# A nanobody against a falcon phospholipase A2

How do you grip a helical surface where greasy and polar groups sit side by side? This site on phospholipase A2 from Falconidae mixes leucines and aromatic rings with hydroxyls and charges. A binder has to cover the nonpolar parts without stranding polar groups away from water.

The target sequence: MDKGFSSLSYFNKSLSPAYGSLWELHKMITKTTGKNALLHYSSYGCYCGLGGRGQPKDATDRCCQLHDTCYNSLQSYRCNAKMQGYHYGWRSGSPSCREGSWCAQLSCECDRSLALCLRRSIGSYSKRYCFYPKLWCR

The starting nanobody: EVQLQESGGGLVQAGGSLRLSCAASGSITSDHVMGWYRQAPGKQREVVAVILPRGSIHYVDSVKGRFTISRDNAKNTVYLQMNSLKPEDTAVYYCNVMNIARRPIIEWGKGTLVTVSS

Computed backbone of the complex, before any changes:
């Protein structure tokens, strides 16, 4: 399930908007939650980071499960949200998606929903699920 | 989970009008993405019109100015008003809905056939 993440360093030299979508997601989460997204959410539980299986461990993990589902739904419309760049700003302390192509706007909305969900769930965040072995997800 | 039922399709002469309706089970909120898509024989399903979260609307270029998407939240219904119909609008039209915040699985209707004769 980790096909979309295998080469983030490979795309660091590119100006591709699609690759920038994952980078934009990490920046959005960090600003929204106050937690560095790479350190705290890149491999949390069963669903945060590269996709997984099984029961989500907690509310934070459930946010990531919903986000995986959001991206998968857009893929059925031939919208690759992992690679889709978009523009967003801030309104009242929350991400605000700006106009763009249909795919860009929906990709941004998936990411906005995740960032807000993670912020709502921050009170139950547990370090024991950081860097969680995915083999334990069943 | 939302179930969808399209209606309003049929046979119409070029230049005519049809109004498609899509009734949804359950409440429709500002977090929902709602849309109309169509599939002509031998072609991939394409977007026609989409209401994005918080109400902004996108149309495919070939229908701009002729088609209008709208919703009536009290009736849990989405509409597609199709004016100035052309033979190339002939397709099966599908509505869909997705609650992007809570259940971002796209729910599709079964489709309604629109045939535009020249």
């Amino acid at each position: 399930m980790d096909k979309g993440f295998s080469s983030l360093s490979y795309f660091n030299k590119s100006l591709s908007p699609a690759y920038g979508s994952l980078w934009e997601l990490h920046k959005m989460i960090t600003k929204t939650t106050g937690k560095n997204a790479l350190l705290h959410y890149s491999s949390y539980g069963c669903y945060c980071g590269l996709g997984g299986r099984g029961q989500p461990k907690d509310a934070t993990d459930r946010c990531c499960q919903l986000h995986d589902t959001c991206y998968n739904s857009l893929q059925s419309y031939r919208c690759n949200a992992k690679m889709q760049g978009y523009h967003y700003g801030w309104r009242s302390g929350s991400p605000s998606c700006r106009e763009g192509s249909w795919c860009a706007q929906l990709s941004c909305e998936c990411d906005r929903s995740l960032a807000l969900c993670l912020r709502r769930s921050i009170g139950s965040y547990s370090k024991r699920y950081c860097f969680y072995p995915k083999l334990w997800c069943r | 989970e939302v179930q969808l039922q399209e209606s309003g399709g049929g046979l119409v002469q070029a230049g005519g009008s049809l109004r498609l309706s899509c009734a949804a089970s359950g409440s429709i909120t500002s977090d929902h993405v709602m849309g109309w898509y169509r599939q002509a024989p031998g072609k991939q399903r394409e977007v026609v019109a989409v209401i994005l979260p918080r109400g902004s609307i996108h149309y495919v270029d070939s229908v701009k100015g002729r088609f209008t998407i709208s919703r009536d939240n009290a009736k849990n219904t989405v509409y597609l008003q199709m004016n100035s119909l052309k033979p190339e609008d002939t397709a099966v039209y599908y509505c869909n809905v997705m609650n992007i915040a809570r259940r971002p699985i796209i729910e599709w209707g079964k489709g309604t056939l629109v045939t535009v004769s020249s």

Nothing here has been made or tested, so every structure and binding effect is a prediction. Numbering runs sequentially along each chain, without an antibody scheme.

At the start, the nanobody's CDR3 loop lies along the target's Leu66, Thr69, Cys70, Ser73 and Tyr77, while CDR1 and CDR2 reach toward its Trp102, Gln105, Leu106 and Glu109. Substitutions are always in the nanobody, and each design is built on and compared with the best so far, the incumbent.

## Leu52Phe and Ile100Arg

With Leu52Phe and Ile100Arg, the nanobody ranks far worse. Leu52 in CDR2 rests against the target's Gln105 and Leu106, and Ile100 in CDR3 against its Cys70, Glu109 and Cys110. The variant has no reliable placement. Added bulk or buried charge could be responsible, but we cannot separate the substitutions.

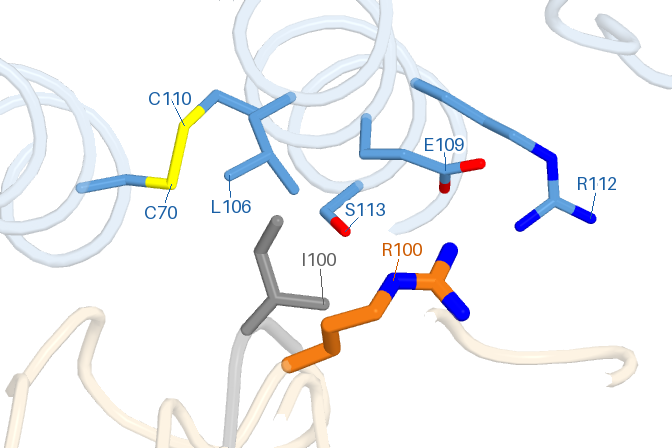
Ile100Arg overlaid on the earlier pose near target Cys70, Glu109 and Cys110, with the old side chain gray, the new one orange and target residues blue. Each close-up shows one of several predicted models, with close polar atoms joined by dashes; the discussion ignores those that don't recur across predictions.

## Val33Ile and Ile100Tyr

Combining Val33Ile with Ile100Tyr gives a much poorer predicted binder, again without a dependable pose. Val33 in CDR1 sits against the target's Leu106. Both replacements are larger, so crowding at either position is plausible.

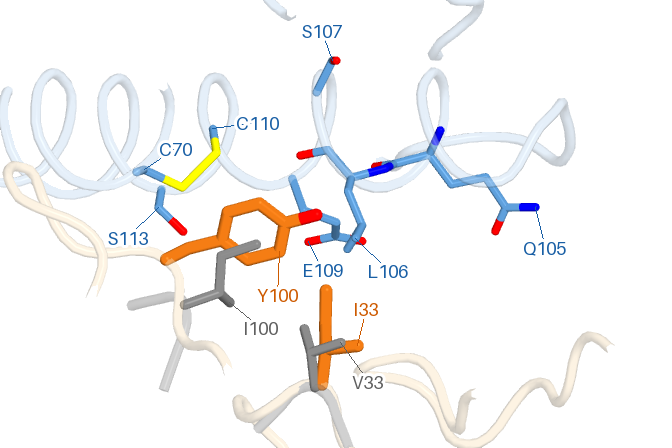
Val33Ile and Ile100Tyr overlaid on the earlier pose near target Cys70, Leu106, Glu109 and Cys110.

## Leu52Glu and Pro104Met

Leu52Glu with Pro104Met is predicted to bind far worse. Pro104 in CDR3 nestles against the target's Leu66, Thr69 and Cys70, and its backbone hydrogen-bonds to Ser73. The variant's position is uncertain. A carboxylate beside the target's Leu106 could be costly, as could a long chain replacing a compact ring.

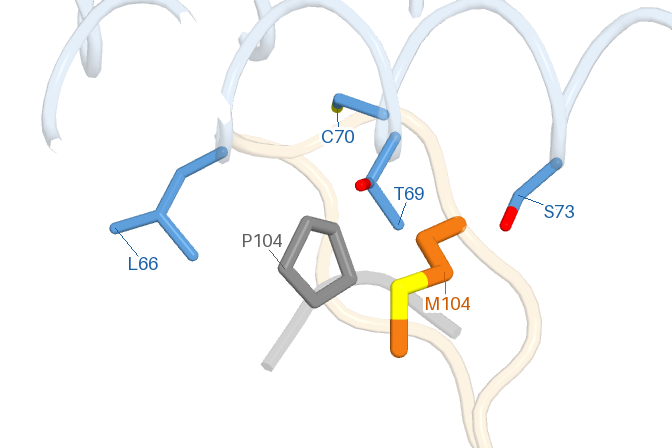
Pro104Met overlaid on the earlier pose beside target Leu66, Thr69, Cys70 and Ser73.

## Arg102Phe

Arg102Phe is predicted to diminish binding sharply. This CDR3 arginine only grazes the target's Leu66, yet with phenylalanine no trustworthy pose emerges. So faint a contact does not explain the loss.

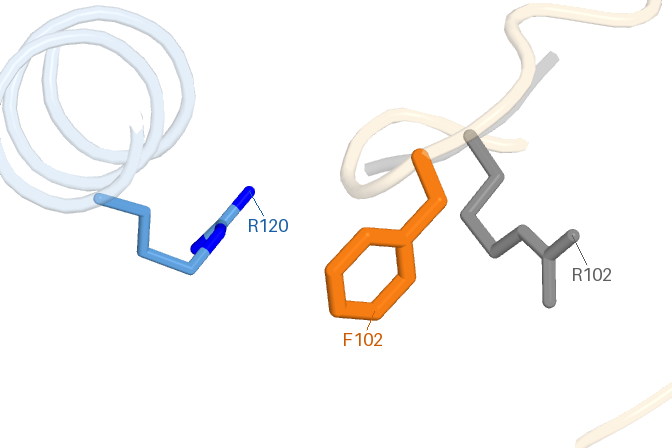
Arg102Phe with target Arg120.

## Ala101Ile

The Ala101Ile design ranks far worse. Alanine, in CDR3, brushes the target's Leu66 and Ser113, and the isoleucine variant cannot be placed with confidence. A branched side chain might disturb the loop in this setting, though the contacts do not tell us.

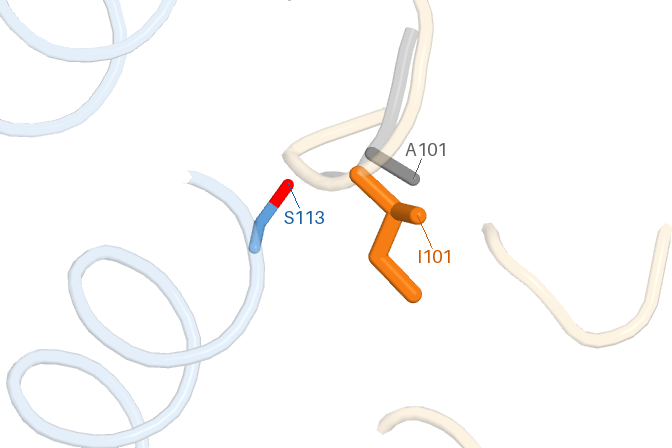
Ala101Ile near target Ser113.

## Pro104Gly

Pro104Gly makes a much poorer predicted binder, with no settled pose. Glycine removes the carbons that meet the target's Leu66, Thr69 and Cys70. It also loosens the backbone that bonds to Ser73, and either effect could matter.

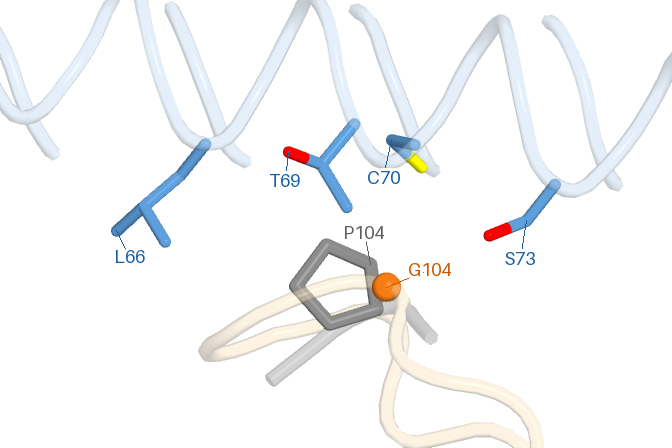
Pro104Gly beside target Leu66, Thr69, Cys70 and Ser73.

## Ile105Asp

Ile105Asp ranks about level with the incumbent, which stays. Isoleucine and aspartate both lie against the target's Thr69. Accepting a charge suggests that this CDR3 position remains partly exposed to water.

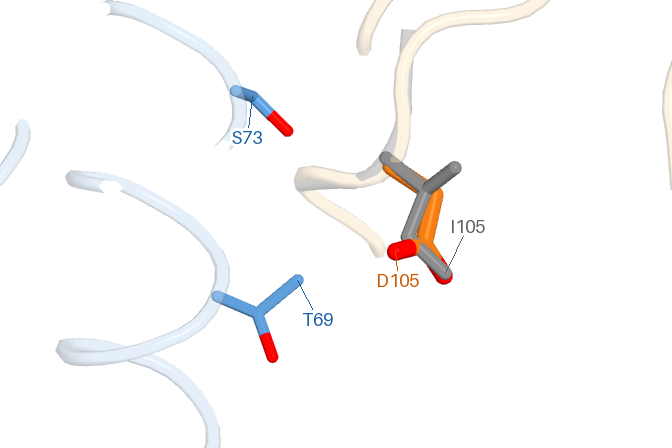
Ile105Asp near target Thr69 and Ser73.

## Ala101Gly

With Ala101Gly, the nanobody is predicted to bind far more weakly, and its pose becomes uncertain. Alanine's light contacts with the target's Leu66 and Ser113 seem too small to account for that. Extra loop flexibility is one possible cause.

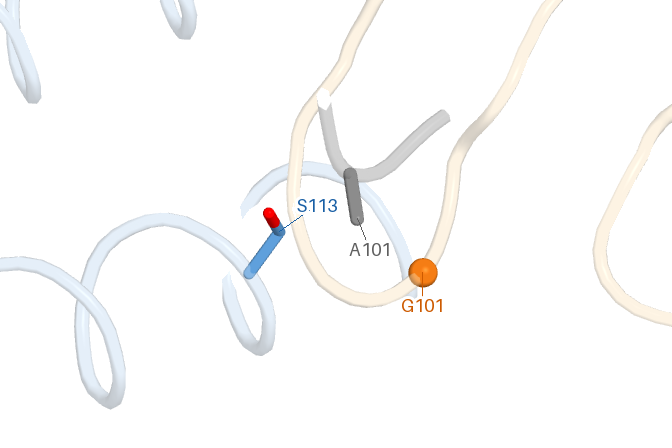
Ala101Gly near target Ser113.

## Val50Gly and Ala101Ile

Together, Val50Gly and Ala101Ile give a better predicted binder, which becomes the incumbent. Position 50 in CDR2 skims the target's Trp102 before and after, while Ile101 keeps only a light touch on Ser113.

The larger changes lie elsewhere. The nanobody's Val33 and Leu52 now press against the target's Trp102, and its framework Tyr37 hydrogen-bonds to that residue, although Leu52 loses contact with Leu106. Removing the valine may let the indole ring settle among these neighbors. Since Ala101Ile alone ranks far worse, context clearly matters, but we have no design with Val50Gly alone.

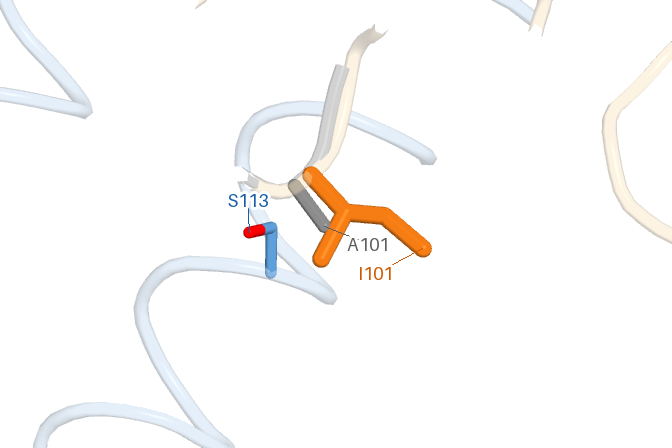
Ala101Ile, from the paired design, near target Ser113.

## Pro104His

Pro104His ranks far worse than the new incumbent. Proline there lies against the target's Thr69 and Cys70, whereas histidine finds no consistent contact and the nanobody adopts a different pose. The imidazole is probably too large or polar for this spot.

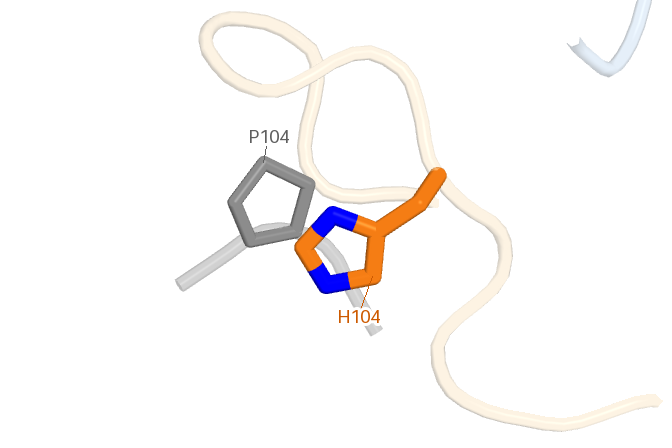
Pro104His, with the old binder overlaid on the new pose and no target residue close enough to draw.

## Pro104Thr

Pro104Thr is also predicted to bind far worse. The pose shifts, and threonine keeps no lasting hold on the target's Thr69 or Cys70. Even a modest side chain may fit poorly here if it is branched and carries a hydroxyl.

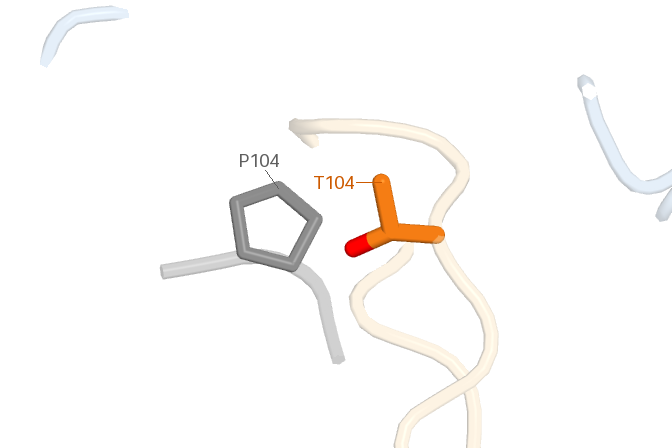
Pro104Thr, with the old binder overlaid on the new pose and no target residue within drawing range.

## Ile100Lys

Ile100Lys is predicted to diminish binding greatly. Where isoleucine meets the target's Cys70, Glu109 and Cys110, lysine retains only Cys70, and the nanobody's His58 also loses contact with the target's Ser101. You might expect a salt bridge to Glu109, but none appears. This patch seems to favor compact hydrocarbon, consistent with the paired arginine and tyrosine designs.

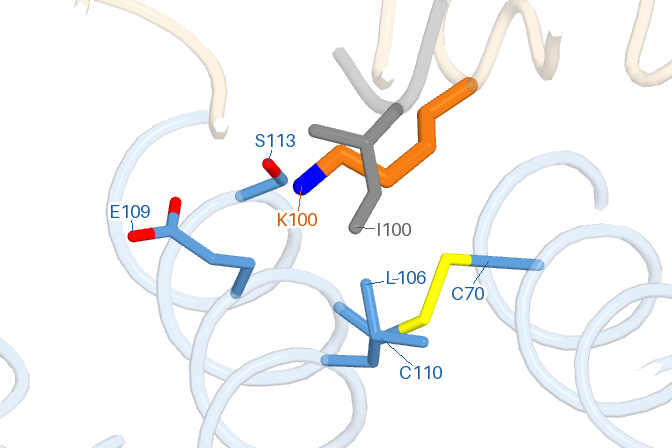
Ile100Lys among target Cys70, Leu106, Glu109 and Cys110.

## Asn96Phe

Asn96Phe yields a far poorer predicted binder. Asparagine, at the base of CDR3, touches and hydrogen-bonds to the target's Tyr77. The phenylalanine variant lacks a credible pose, perhaps because its ring needs more room and cannot supply that bond.

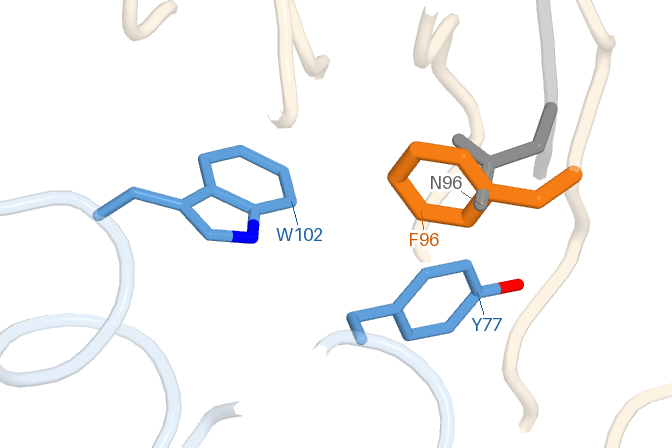
Asn96Phe near target Tyr77 and Trp102.

## Asn96Thr

Asn96Thr is predicted to bind more tightly and becomes the incumbent. Threonine preserves both the hydrogen bond and the close contact with the target's Tyr77, while the nanobody's Pro104 regains contact with the target's Leu66. A compact hydroxyl-bearing side chain may satisfy the tyrosine while seating the loop better.

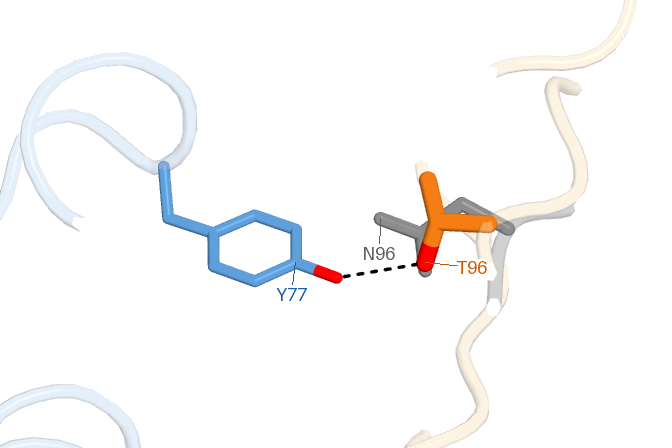
Asn96Thr beside target Tyr77.

## Ile106Ala

Ile106Ala is predicted to boost binding, and we carry it forward. This CDR3 isoleucine leans on the target's Ser73 and Tyr77. Alanine keeps the Tyr77 contact and gains a backbone hydrogen bond to Ser73. Trimming the side chain plausibly lets the main chain approach the helix.

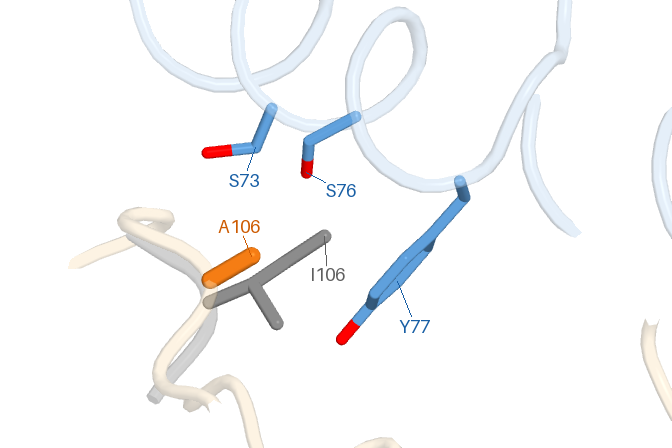
Ile106Ala beside target Ser73, Ser76 and Tyr77.

## Val33Lys

The nanobody ranks far worse with Val33Lys. Valine now sits against the target's Trp102 and Leu106, and the lysine variant has no convincing placement. A long, charged side chain probably suits this nonpolar patch badly.

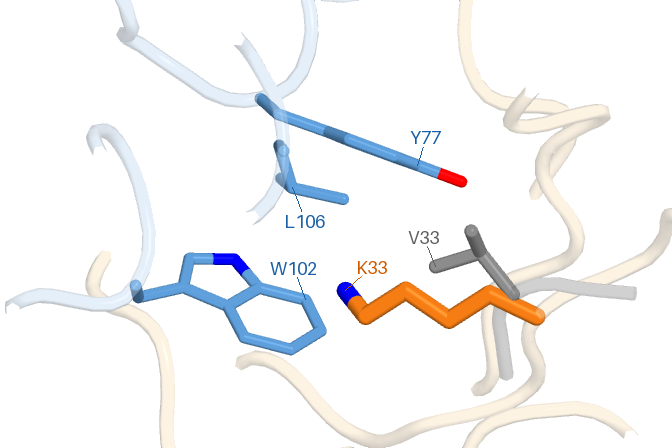
Val33Lys overlaid on the earlier pose near target Tyr77, Trp102 and Leu106.

## Arg54Ser

Arg54Ser leaves predicted binding about unchanged, so the incumbent stays. This CDR2 arginine forms a salt bridge with the target's Glu109 but also lies near its positive Arg112. Serine only grazes Glu109, and the nanobody's Pro53 loses its contact there too. Relief from repulsion may offset the lost attraction.

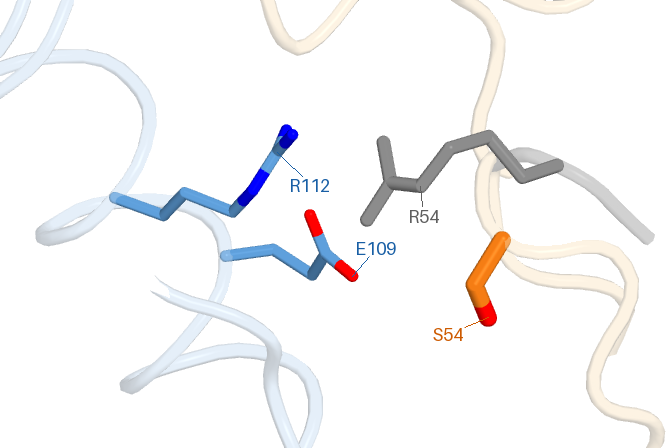
Arg54Ser near target Glu109 and Arg112.

## Pro104Ala

Pro104Ala ranks about the same, and the incumbent keeps its proline. Alanine preserves the contacts with the target's Leu66, Thr69 and Cys70, along with the backbone bond to Ser73. The ring therefore looks dispensable, at least in this background. A small nonpolar side chain seems sufficient, which fits the results with glycine, histidine and threonine.

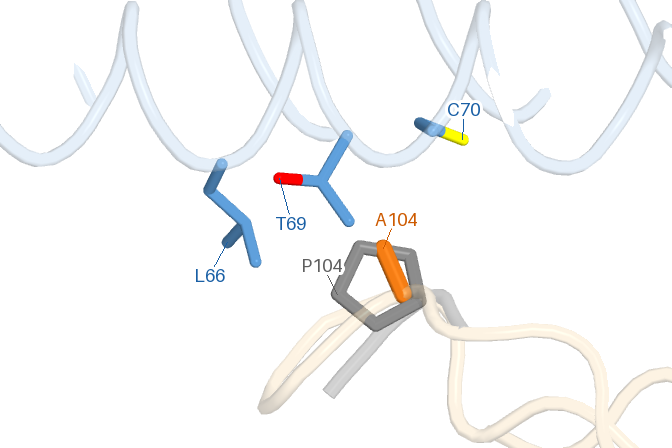
Pro104Ala beside target Leu66, Thr69 and Cys70.

## The overall best design

The best design carries Val50Gly, Asn96Thr, Ala101Ile and Ile106Ala. It ranks far better than the start, and its interface is predicted with confidence.

Its sequence: EVQLQESGGGLVQAGGSLRLSCAASGSITSDHVMGWYRQAPGKQREVVAGILPRGSIHYVDSVKGRFTISRDNAKNTVYLQMNSLKPEDTAVYYCTVMNIIRRPIAEWGKGTLVTVSS

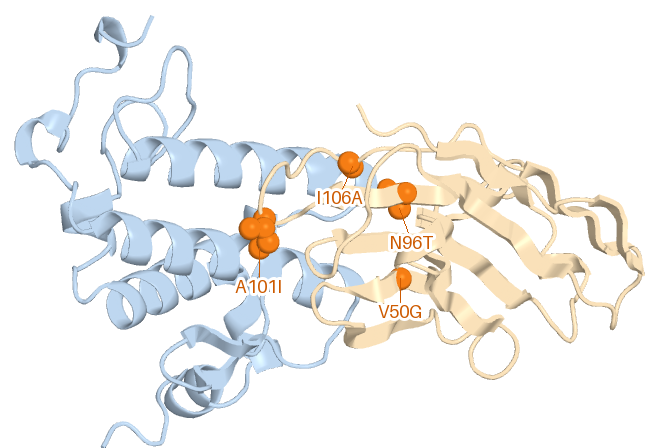
The whole final complex, with the target pale blue, the binder pale orange and side chains that differ from the start as orange spheres.

## What this target wants

The predictions favor a close fit around two target aromatics. Trp102 is surrounded by the nanobody's Val33, Val47, Leu52 and His58, with a hydrogen bond from Tyr37. The target's Tyr77 meets the nanobody's Tyr37, Thr96, Ala106 and Trp108. Beside it, the framework adds hydrogen bonds to the target's Ser76 and Arg78.

In CDR3, the predictions favor a small hydrogen-bonding side chain at 96, isoleucine at 100 against the target's two cysteines, and proline or alanine at 104. Alanine at 106 lets the backbone reach the target's Ser73. Isoleucine at 101 is supported only alongside glycine at 50. Position 105 tolerates aspartate, and the salt bridge from CDR2 position 54 appears optional.

They argue against lysine at 33 or 100, phenylalanine at 96 or 102, glycine at 101 or 104, and bulky or polar side chains at 104. Overall, the predictions favor compact side chains that cover the nonpolar patches while leaving room for hydrogen bonds to form.